The starting design is a 64-residue minibinder against a DUF5615 domain-containing protein from Methylomirabilis.

Target sequence: MRPSTLRFLTDENVSPRLVAFLRGQGHDVQDVKEEGWHGKDDTFLLRRAWATRRVVISHDRDFGKLAIVKQEPCHGVMYLRLRDQRAANAIAVMRQFLKRRIATQPGSLVVIQESRARIRPVPHGGVK

Starting binder: QEYVIIYFEEYDLDLRSRRHLIIRVTKNGIEVIENGGDEPYPPYDIEDDEFFDDWLEFARRRLQ

Backbone model:
């Protein structure tokens, strides 16, 4: 049985190769680069992800801060905190993380590293 | 509000083990309630959590 479809919004710093990988796995990805949203601030992007029921994927920690400190609503944030910035590494790590099927609550902040994931529900995760 | 409880959880993707940290934040400081997990996974490393200060800021606002 294939995994359920997830919905993502990928920040401009997320490699096109990782976007293609996620789509190849059957996931629905909206990509900031493809939308022409260069220069839009993180608050705009997080609110678009909320409006479209998407989890944000980014190499930028600032989305987590918006969810925690500014308490912006979100369906989740995946922060890619990788030592090796190459697309191949991001793909391998994301494949491993998704394969584990770790249960998370809607609206979780997930800090993804090469060998570990930190998971925490944020104050307004999944709440309209 | 007199205190805020914060729960942190971490998974080791290779070993499929987990650890957690539970802290209690008050106006007077931080108390570690629990720091542990599956053996042989080491205790949660607060200094390697780059969002730790953001959670303290959240907690402090709730305590005002």
């Amino acid at each position: 049985m294939r995994p359920s479809t997830l919905r993502f919004l990928t920040d401009e710093n997320v490699s096109p190769r990782l976007v293609a990988f996620l789509r190849g796995q059957g996931h629905d990805v909206q990509d900031v680069k493809e939308e022409g949203w260069h220069g839009k601030d993180d608050t705009f992007l997080l609110r678009r992800a909320w409006a479209t029921r998407r989890v944000v994927i980014s190499h930028d920690r600032d989305f987590g801060k918006l969810a925690i400190v500014k308490q912006e609503p979100c369906h989740g944030v995946m922060y890619l905190r990788l030592r090796d910035q190459r697309a191949a590494n991001a793909i391998a790590v994301m494949r491993q993380f998704l394969k584990r099927r770790i249960a998370t609550q809607p609206g979780s902040l997930v800090v993804i590293q090469e060998s570990r994931a930190r998971i925490r529900p944020v104050p307004h995760g999944g709440v309209k | 509000q007199e205190y805020v409880i914060i729960y942190f959880e971490e998974y080791d993707l290779d070993l499929r083990s987990r650890r957690h940290l539970i802290i209690r934040v008050t106006k007077n400081g931080i108390e570690v309630i629990e720091n542990g997990g599956d053996e042989p996974y080491p205790p949660y490393d607060i200094e390697d959590d780059e969002f730790f200060d953001d959670w303290l800021e959240f907690a402090r606002r709730r305590l005002q």

The binder's first strand pairs with the target's strand at A117 and I119, and the following loop sets binder L13 against target Q96, S115 and R116. Acidic binder residues face target R61, R81, R116 and R118. Farther along, the binder's F51, W55 and F58 spread over a largely nonpolar patch around target I68.

All structures and binding outcomes here are computed, and none has been tested by experiment. Each round makes swaps in the current lead, initially the starting design, and is compared with it.

## Round 1: E10, L13 and Y44

The swaps are E10→K, L13→M and Y44→L. Binder E10 forms salt bridges with target R116 and R118, L13 rests against target Q96, S115 and R116, and Y44 leans on target R118.

After these swaps, predicted affinity is lower. The binder shifts its pose: K10 loses the salt bridges, M13 lies against target E114, and L44 finds no lasting partner. Lysine facing arginines is a plausible liability, but the swaps cannot be separated.

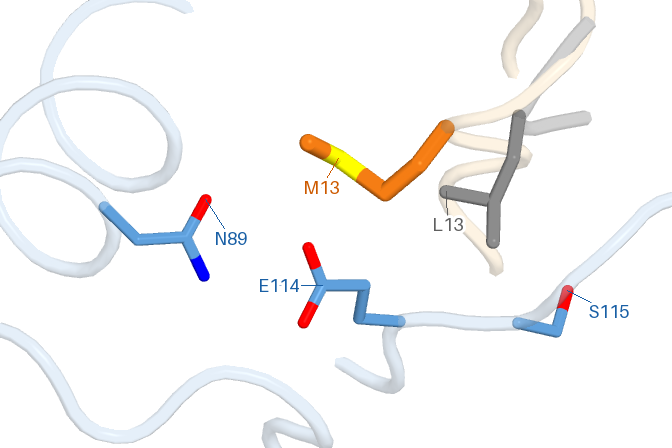
L13→M near target N89, E114 and S115, with the old binder overlaid on the new pose (old side chain gray, new orange, target residues blue). Each close-up shows one of several predicted models, with close polar atoms joined by dashes; the text counts only contacts that most of the models share.

## Round 2: L13

L13→S changes a binder loop residue that both nestles against the target and hydrogen-bonds through its backbone to target Q96, R100 and S115.

I'd call L13→S a heavy loser for predicted binding. The variant cannot be placed reliably on the target. Serine can offer the same backbone bonds, so leucine's nonpolar bulk probably helps seat this loop.

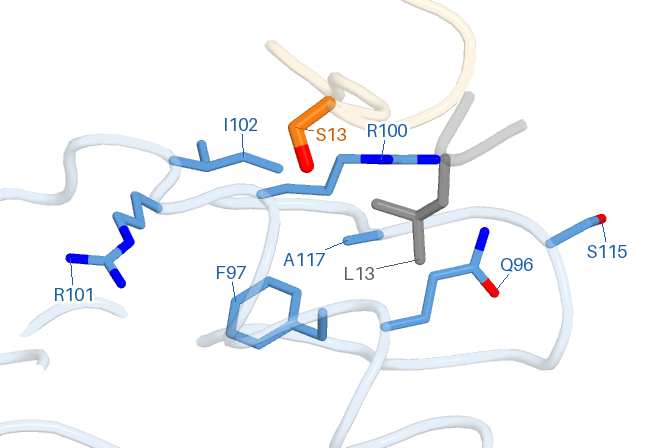
L13→S overlaid on the earlier pose, near target Q96, F97, R100 and S115.

## Round 3: Y11, F51 and F58

This round combines Y11→F, F51→L and F58→W. Binder Y11 touches target I102 and I119, F51 sits among target R61, G64, I68, Y79, L109 and V111, and F58 meets target Q71 and P123.

Honestly, the modeled mutant looks like a step backward. F11 loses target I119, and L51 loses target G64, Y79 and V111, although W58 adds target I68. An underfilled pocket at position 51 is one possible cause.

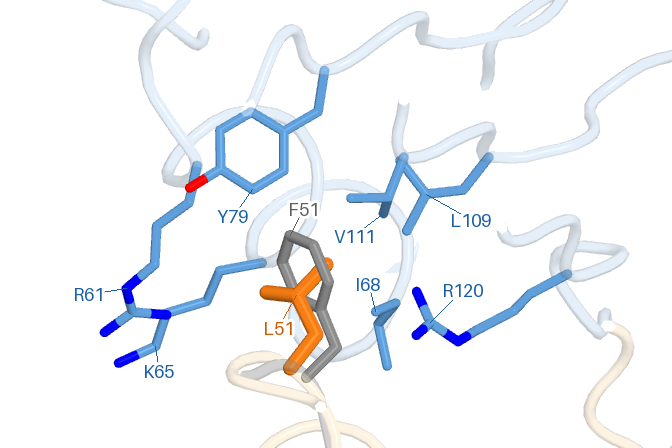
F51→L among target R61, I68, Y79, L109 and V111.

## Round 4: R16

R16→N replaces a second-strand binder arginine that lies against target R100, positive charge beside positive charge.

R16→N is predicted to leave the binder about equally potent. N16 hydrogen-bonds to target R100, but binder D14 loses its bond to target Q96, and binder D48 lets go of target R81. The gains and losses may cancel, and the lead keeps R16.

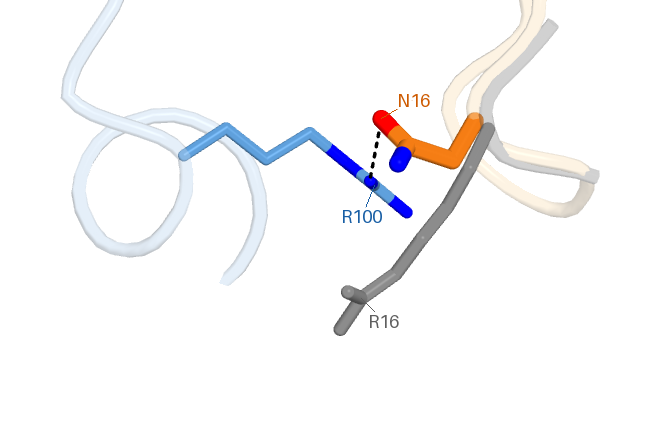
R16→N beside target R100.

## Round 5: E50

E50→P alters the loop just before binder F51. The glutamate hydrogen-bonds to target Y79 and forms a salt bridge with target R81.

Predicted binding verdict for E50→P: improved. P50 gives up both interactions but keeps the backbone bond to target R61, still touches target Y79 and R81, and reaches target V111. Binder Y44 also gains a hydrogen bond to target R118. Proline probably stiffens the loop while offering a nonpolar surface that suits this spot. This variant becomes the current lead.

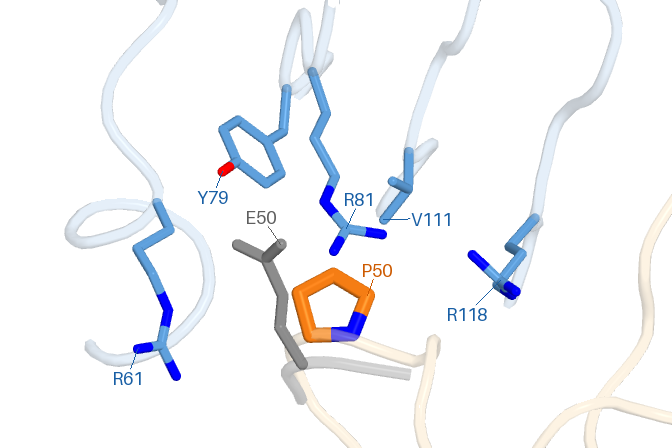
E50→P near target R61, Y79, R81 and V111.

## Round 6: Y44

Y44→F removes the hydroxyl from a tyrosine in the binder's first helix, which now hydrogen-bonds to target R118.

After Y44→F, computed affinity is lower. F44 still touches target R118 but cannot bond to it, and binder D48 loses its backbone bond to the same arginine. A purely nonpolar side chain may suit this charged neighborhood poorly.

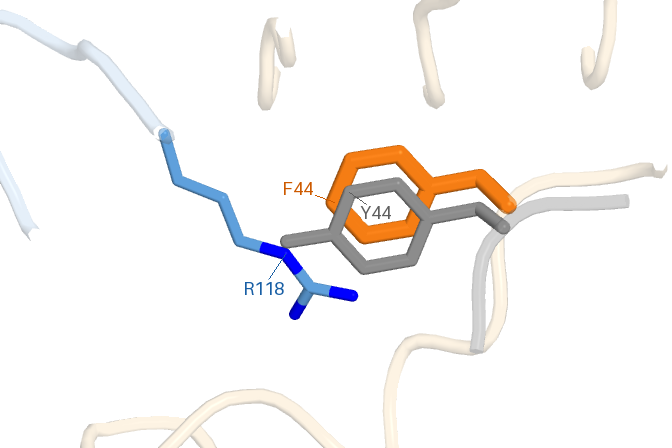
Y44→F beside target R118.

## Round 7: L13, P50 and F58

The swaps are L13→I, P50→K and F58→N. Binder L13 lies against target Q96, R100, S115 and R116, P50 against target Y79, R81 and V111, and F58 against target Q71 and P123.

I'd call this trio a big loser for modeled binding. No dependable pose emerges, so there are no contacts to explain it. Isoleucine branches closer to the backbone, lysine brings positive charge toward arginines, and asparagine removes a ring; any could contribute.

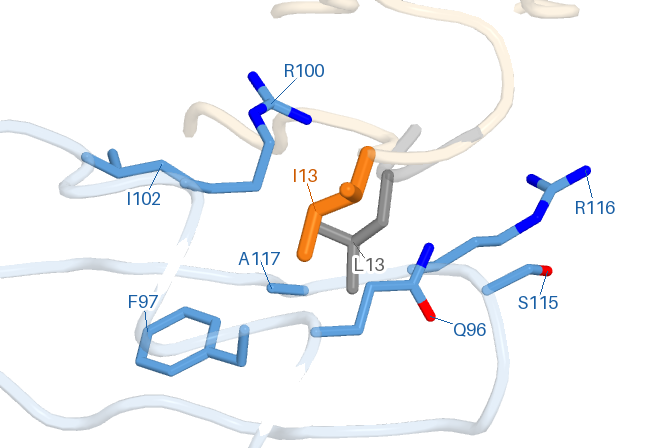
L13→I overlaid on the earlier pose, near target Q96, F97, R100 and S115.

## Round 8: W55

W55→Y changes a residue in the binder's second helix that spans target I68, R120, V122 and P123.

Honestly, the W55→Y mutant looks like a step backward in the predictions. Y55 gains a hydrogen bond to the backbone of target P121 but loses target V122, and nearby contacts rearrange. Tryptophan's broad double ring is probably worth more here than the added bond.

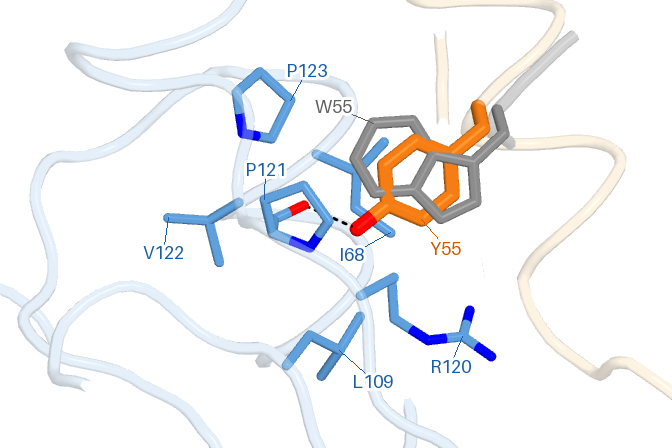
W55→Y among target I68, R120, P121, V122 and P123.

## Round 9: D48

D48→N neutralizes a first-helix binder aspartate that forms salt bridges and backbone hydrogen bonds with target R81 and R118.

D48→N may leave the binder just as potent, by the computed estimate. N48 keeps only the backbone bond to target R118, and binder D45 gains a similar one. These salt bridges seem to add little, perhaps because water competes for the charges. The lead keeps D48.

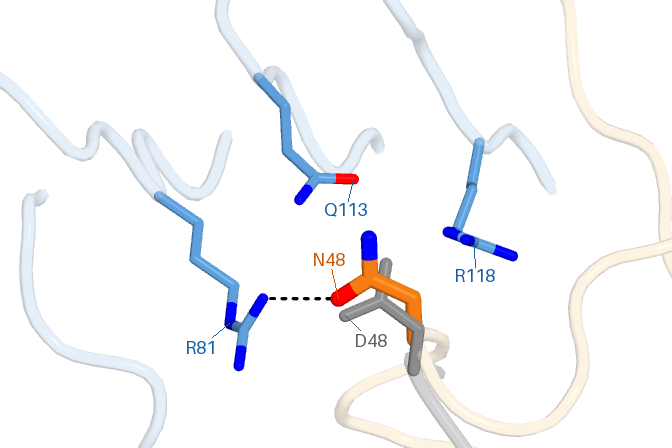
D48→N near target R81, Q113 and R118.

## Round 10: Y7, Y11 and W55

This round makes Y7→P, Y11→R and W55→F. Binder Y7 bonds through its backbone to target R120, Y11 touches target I102 and I119, and W55 covers target I68, R120, V122 and P123.

Predicted binding verdict: greatly worsened. P7 keeps the backbone bond, R11 loses target I119, and F55 reaches target L109 but loses target V122 and P123. Reduced nonpolar contact is a likely factor, and proline may strain the strand, but no swap is isolated.

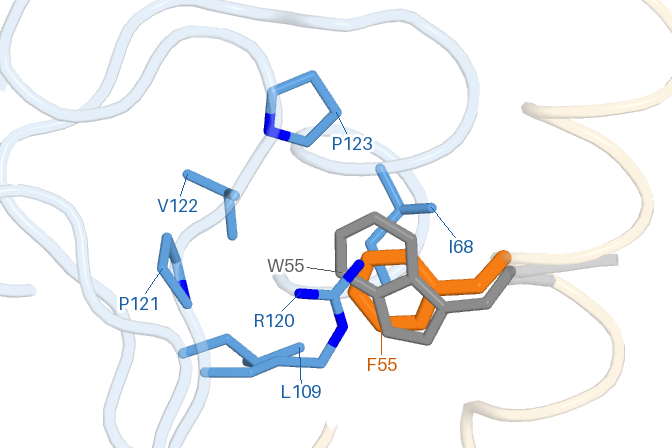
W55→F among target I68, L109, R120, V122 and P123.

## Round 11: F51

F51→D puts an acid in place of the binder ring seated among target R61, G64, I68, Y79, L109 and V111.

After F51→D, predicted affinity is much lower. D51 forms a salt bridge with target R61 and loses the rest of those contacts. One charge pair apparently cannot make up for vacating a hydrophobic pocket.

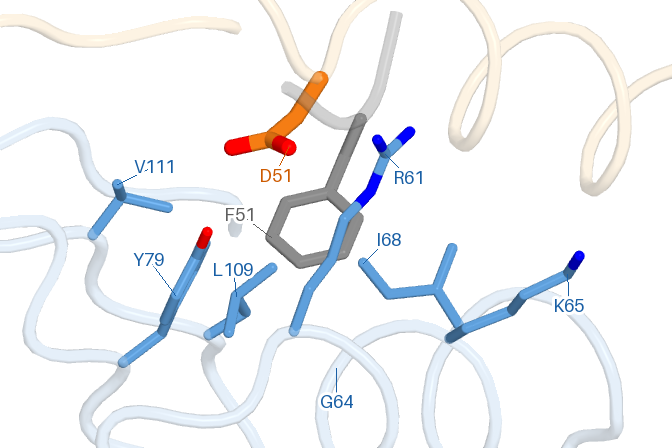
F51→D among target R61, I68, Y79, L109 and V111.

## Round 12: E10, L13 and R19

The swaps are E10→Q, L13→M and R19→F. Binder E10 pairs with target R116 and R118, L13 touches target Q96, R100, S115 and R116, and R19 sits near the like-charged target R116.

I'd call this set a loser for predicted binding. Q10 trades its salt bridges for a hydrogen bond to target R118, M13 moves from target Q96 toward F97, and F19 has no stable contact. Binder Y11 also loses target I119. A disturbed strand and loop may be responsible, though the blame cannot be divided.

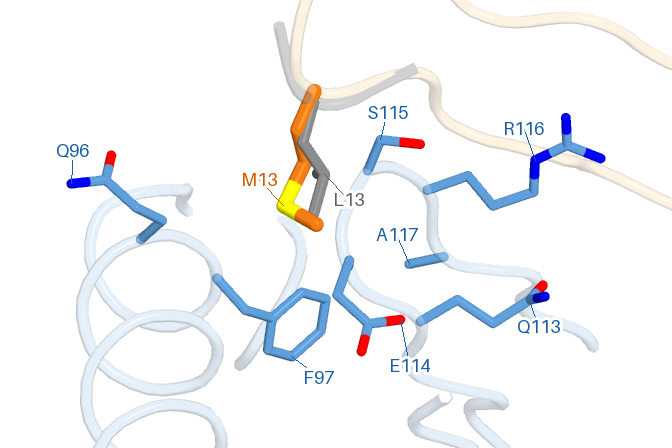
L13→M near target Q96, F97, S115 and R116.

## Round 13: Y44, D45 and F58

This round combines Y44→F, D45→E and F58→Y. Binder Y44 hydrogen-bonds to target R118, D45 only grazes that arginine, and F58 rests against target Q71 and P123.

Honestly, the computed mutant looks like a step backward. F44 loses the bond, while E45 and Y58 keep much the same contacts as their predecessors. Y44→F is the natural suspect, since it lowered predicted binding alone.

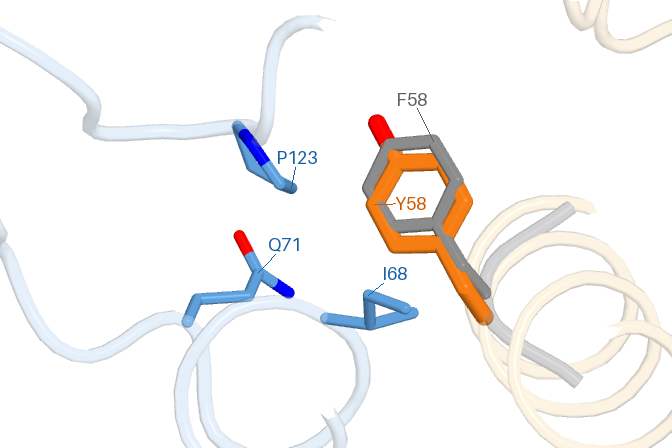
F58→Y near target I68, Q71 and P123.

## Round 14: I5, Y44 and D48

The swaps are I5→D, Y44→E and D48→E. Binder I5 has no regular target partner, Y44 hydrogen-bonds to target R118, and D48 forms salt bridges with target R81 and R118.

Together, these swaps are predicted to make the binder more potent. The new side chains do little to explain why: D5 and E44 make no lasting contact, and E48 only brushes the arginines. Binder F8 and E9 gain contacts with target R120, while E10 loses target R118.

Extra negative charge may favor this arginine-rich face from a distance, but no single swap can take credit. The bond from Y44 is evidently dispensable in this setting. All three swaps enter the current lead.

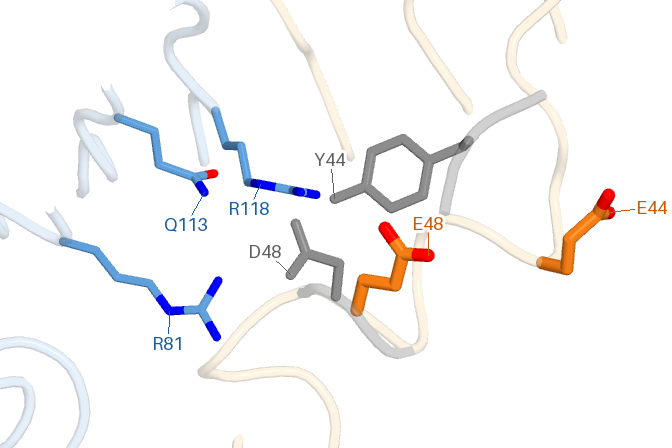
D48→E and Y44→E near target R81, Q113 and R118.

## Round 15: E10, F58 and R62

This round makes E10→V, F58→Y and R62→K. Binder E10 forms a salt bridge with target R116, F58 touches target I68, Q71 and P123, and R62 hydrogen-bonds to target Q71.

Predicted binding verdict: steady. V10 lies against target R116 and R118, Y58 loses target I68, and K62 scarcely reaches target Q71. Binder D45 picks up a salt bridge with target R116, which may compensate. The lead is unchanged.

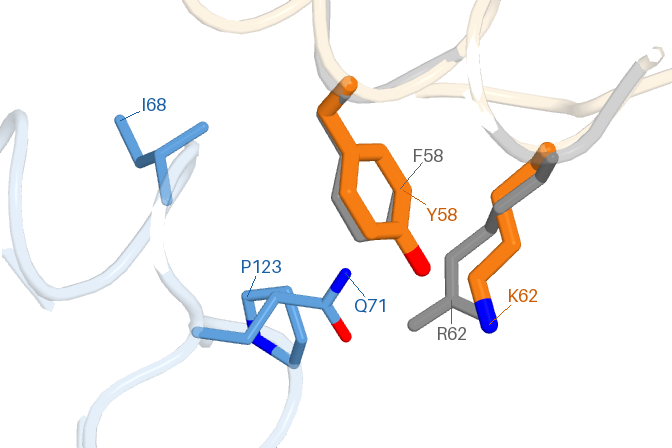
F58→Y and R62→K near target I68, Q71 and P123.

## Round 16: W55

W55→Y is now made in the more acidic lead, where binder W55 still covers target I68, R120, V122 and P123.

After W55→Y, modeled affinity is lower. Y55 again bonds to the backbone of target P121 and loses target V122, and binder F58 slips off target I68. The same result in two backgrounds supports a preference for the larger ring.

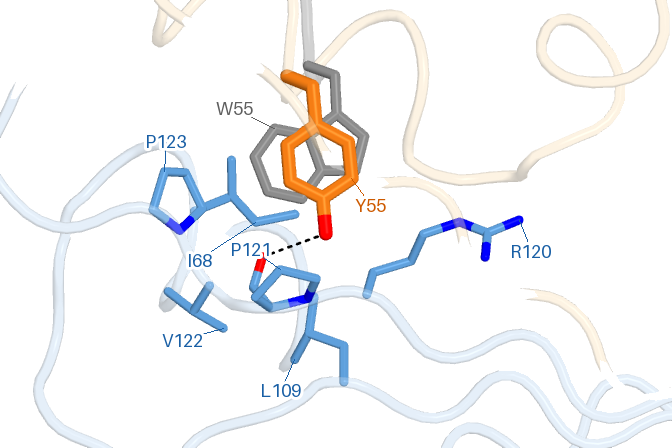
W55→Y among target I68, R120, P121, V122 and P123.

## Round 17: F58

F58→Y, on its own, adds a hydroxyl to the binder ring touching target I68, Q71 and P123.

I'd call F58→Y neutral for predicted binding. Y58 keeps target Q71 and P123 but loses target I68, and binder R62 loses its bond to target Q71. Either ring seems adequate here, and the lead keeps F58.

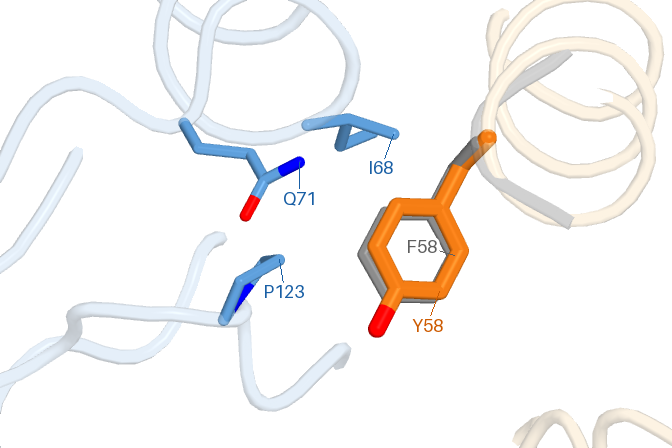
F58→Y beside target I68, Q71 and P123.

## What this target wants

The best design is the lead from round 14, carrying I5→D, Y44→E, D48→E and E50→P. Its predicted binding is far better than the start's, and its interface is modeled with confidence.

Final binder: QEYVDIYFEEYDLDLRSRRHLIIRVTKNGIEVIENGGDEPYPPEDIEEDPFFDDWLEFARRRLQ

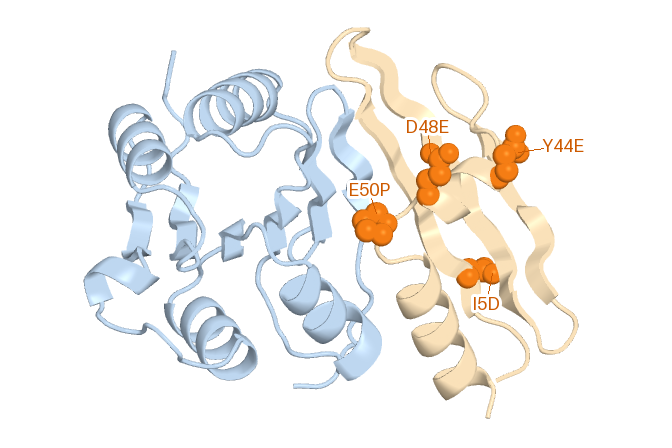
The whole final complex, with the target pale blue, the binder pale orange and side chains that differ from the start as orange spheres.

The predictions favor a binder that pairs its strand with target A117 and I119 and holds on through nonpolar side chains. They favor leucine at binder position 13 near target Q96 and F97, phenylalanine at 51 in the pocket by target Y79, L109 and V111, and tryptophan at 55 reaching target V122. Proline suits position 50, and either phenylalanine or tyrosine serves at 58. Tyrosine at 11 seems worth keeping, though it was only changed alongside other residues.

Around these anchors, the predictions favor an acidic binder, with D5, E44 and E48 supported only as a group, while individual salt bridges from positions 10 and 48 appear expendable. They argue against phenylalanine at 44, a small polar residue at 13 or 51, and a smaller ring at 55, even when the swap at 51 or 55 brings a new salt bridge or hydrogen bond.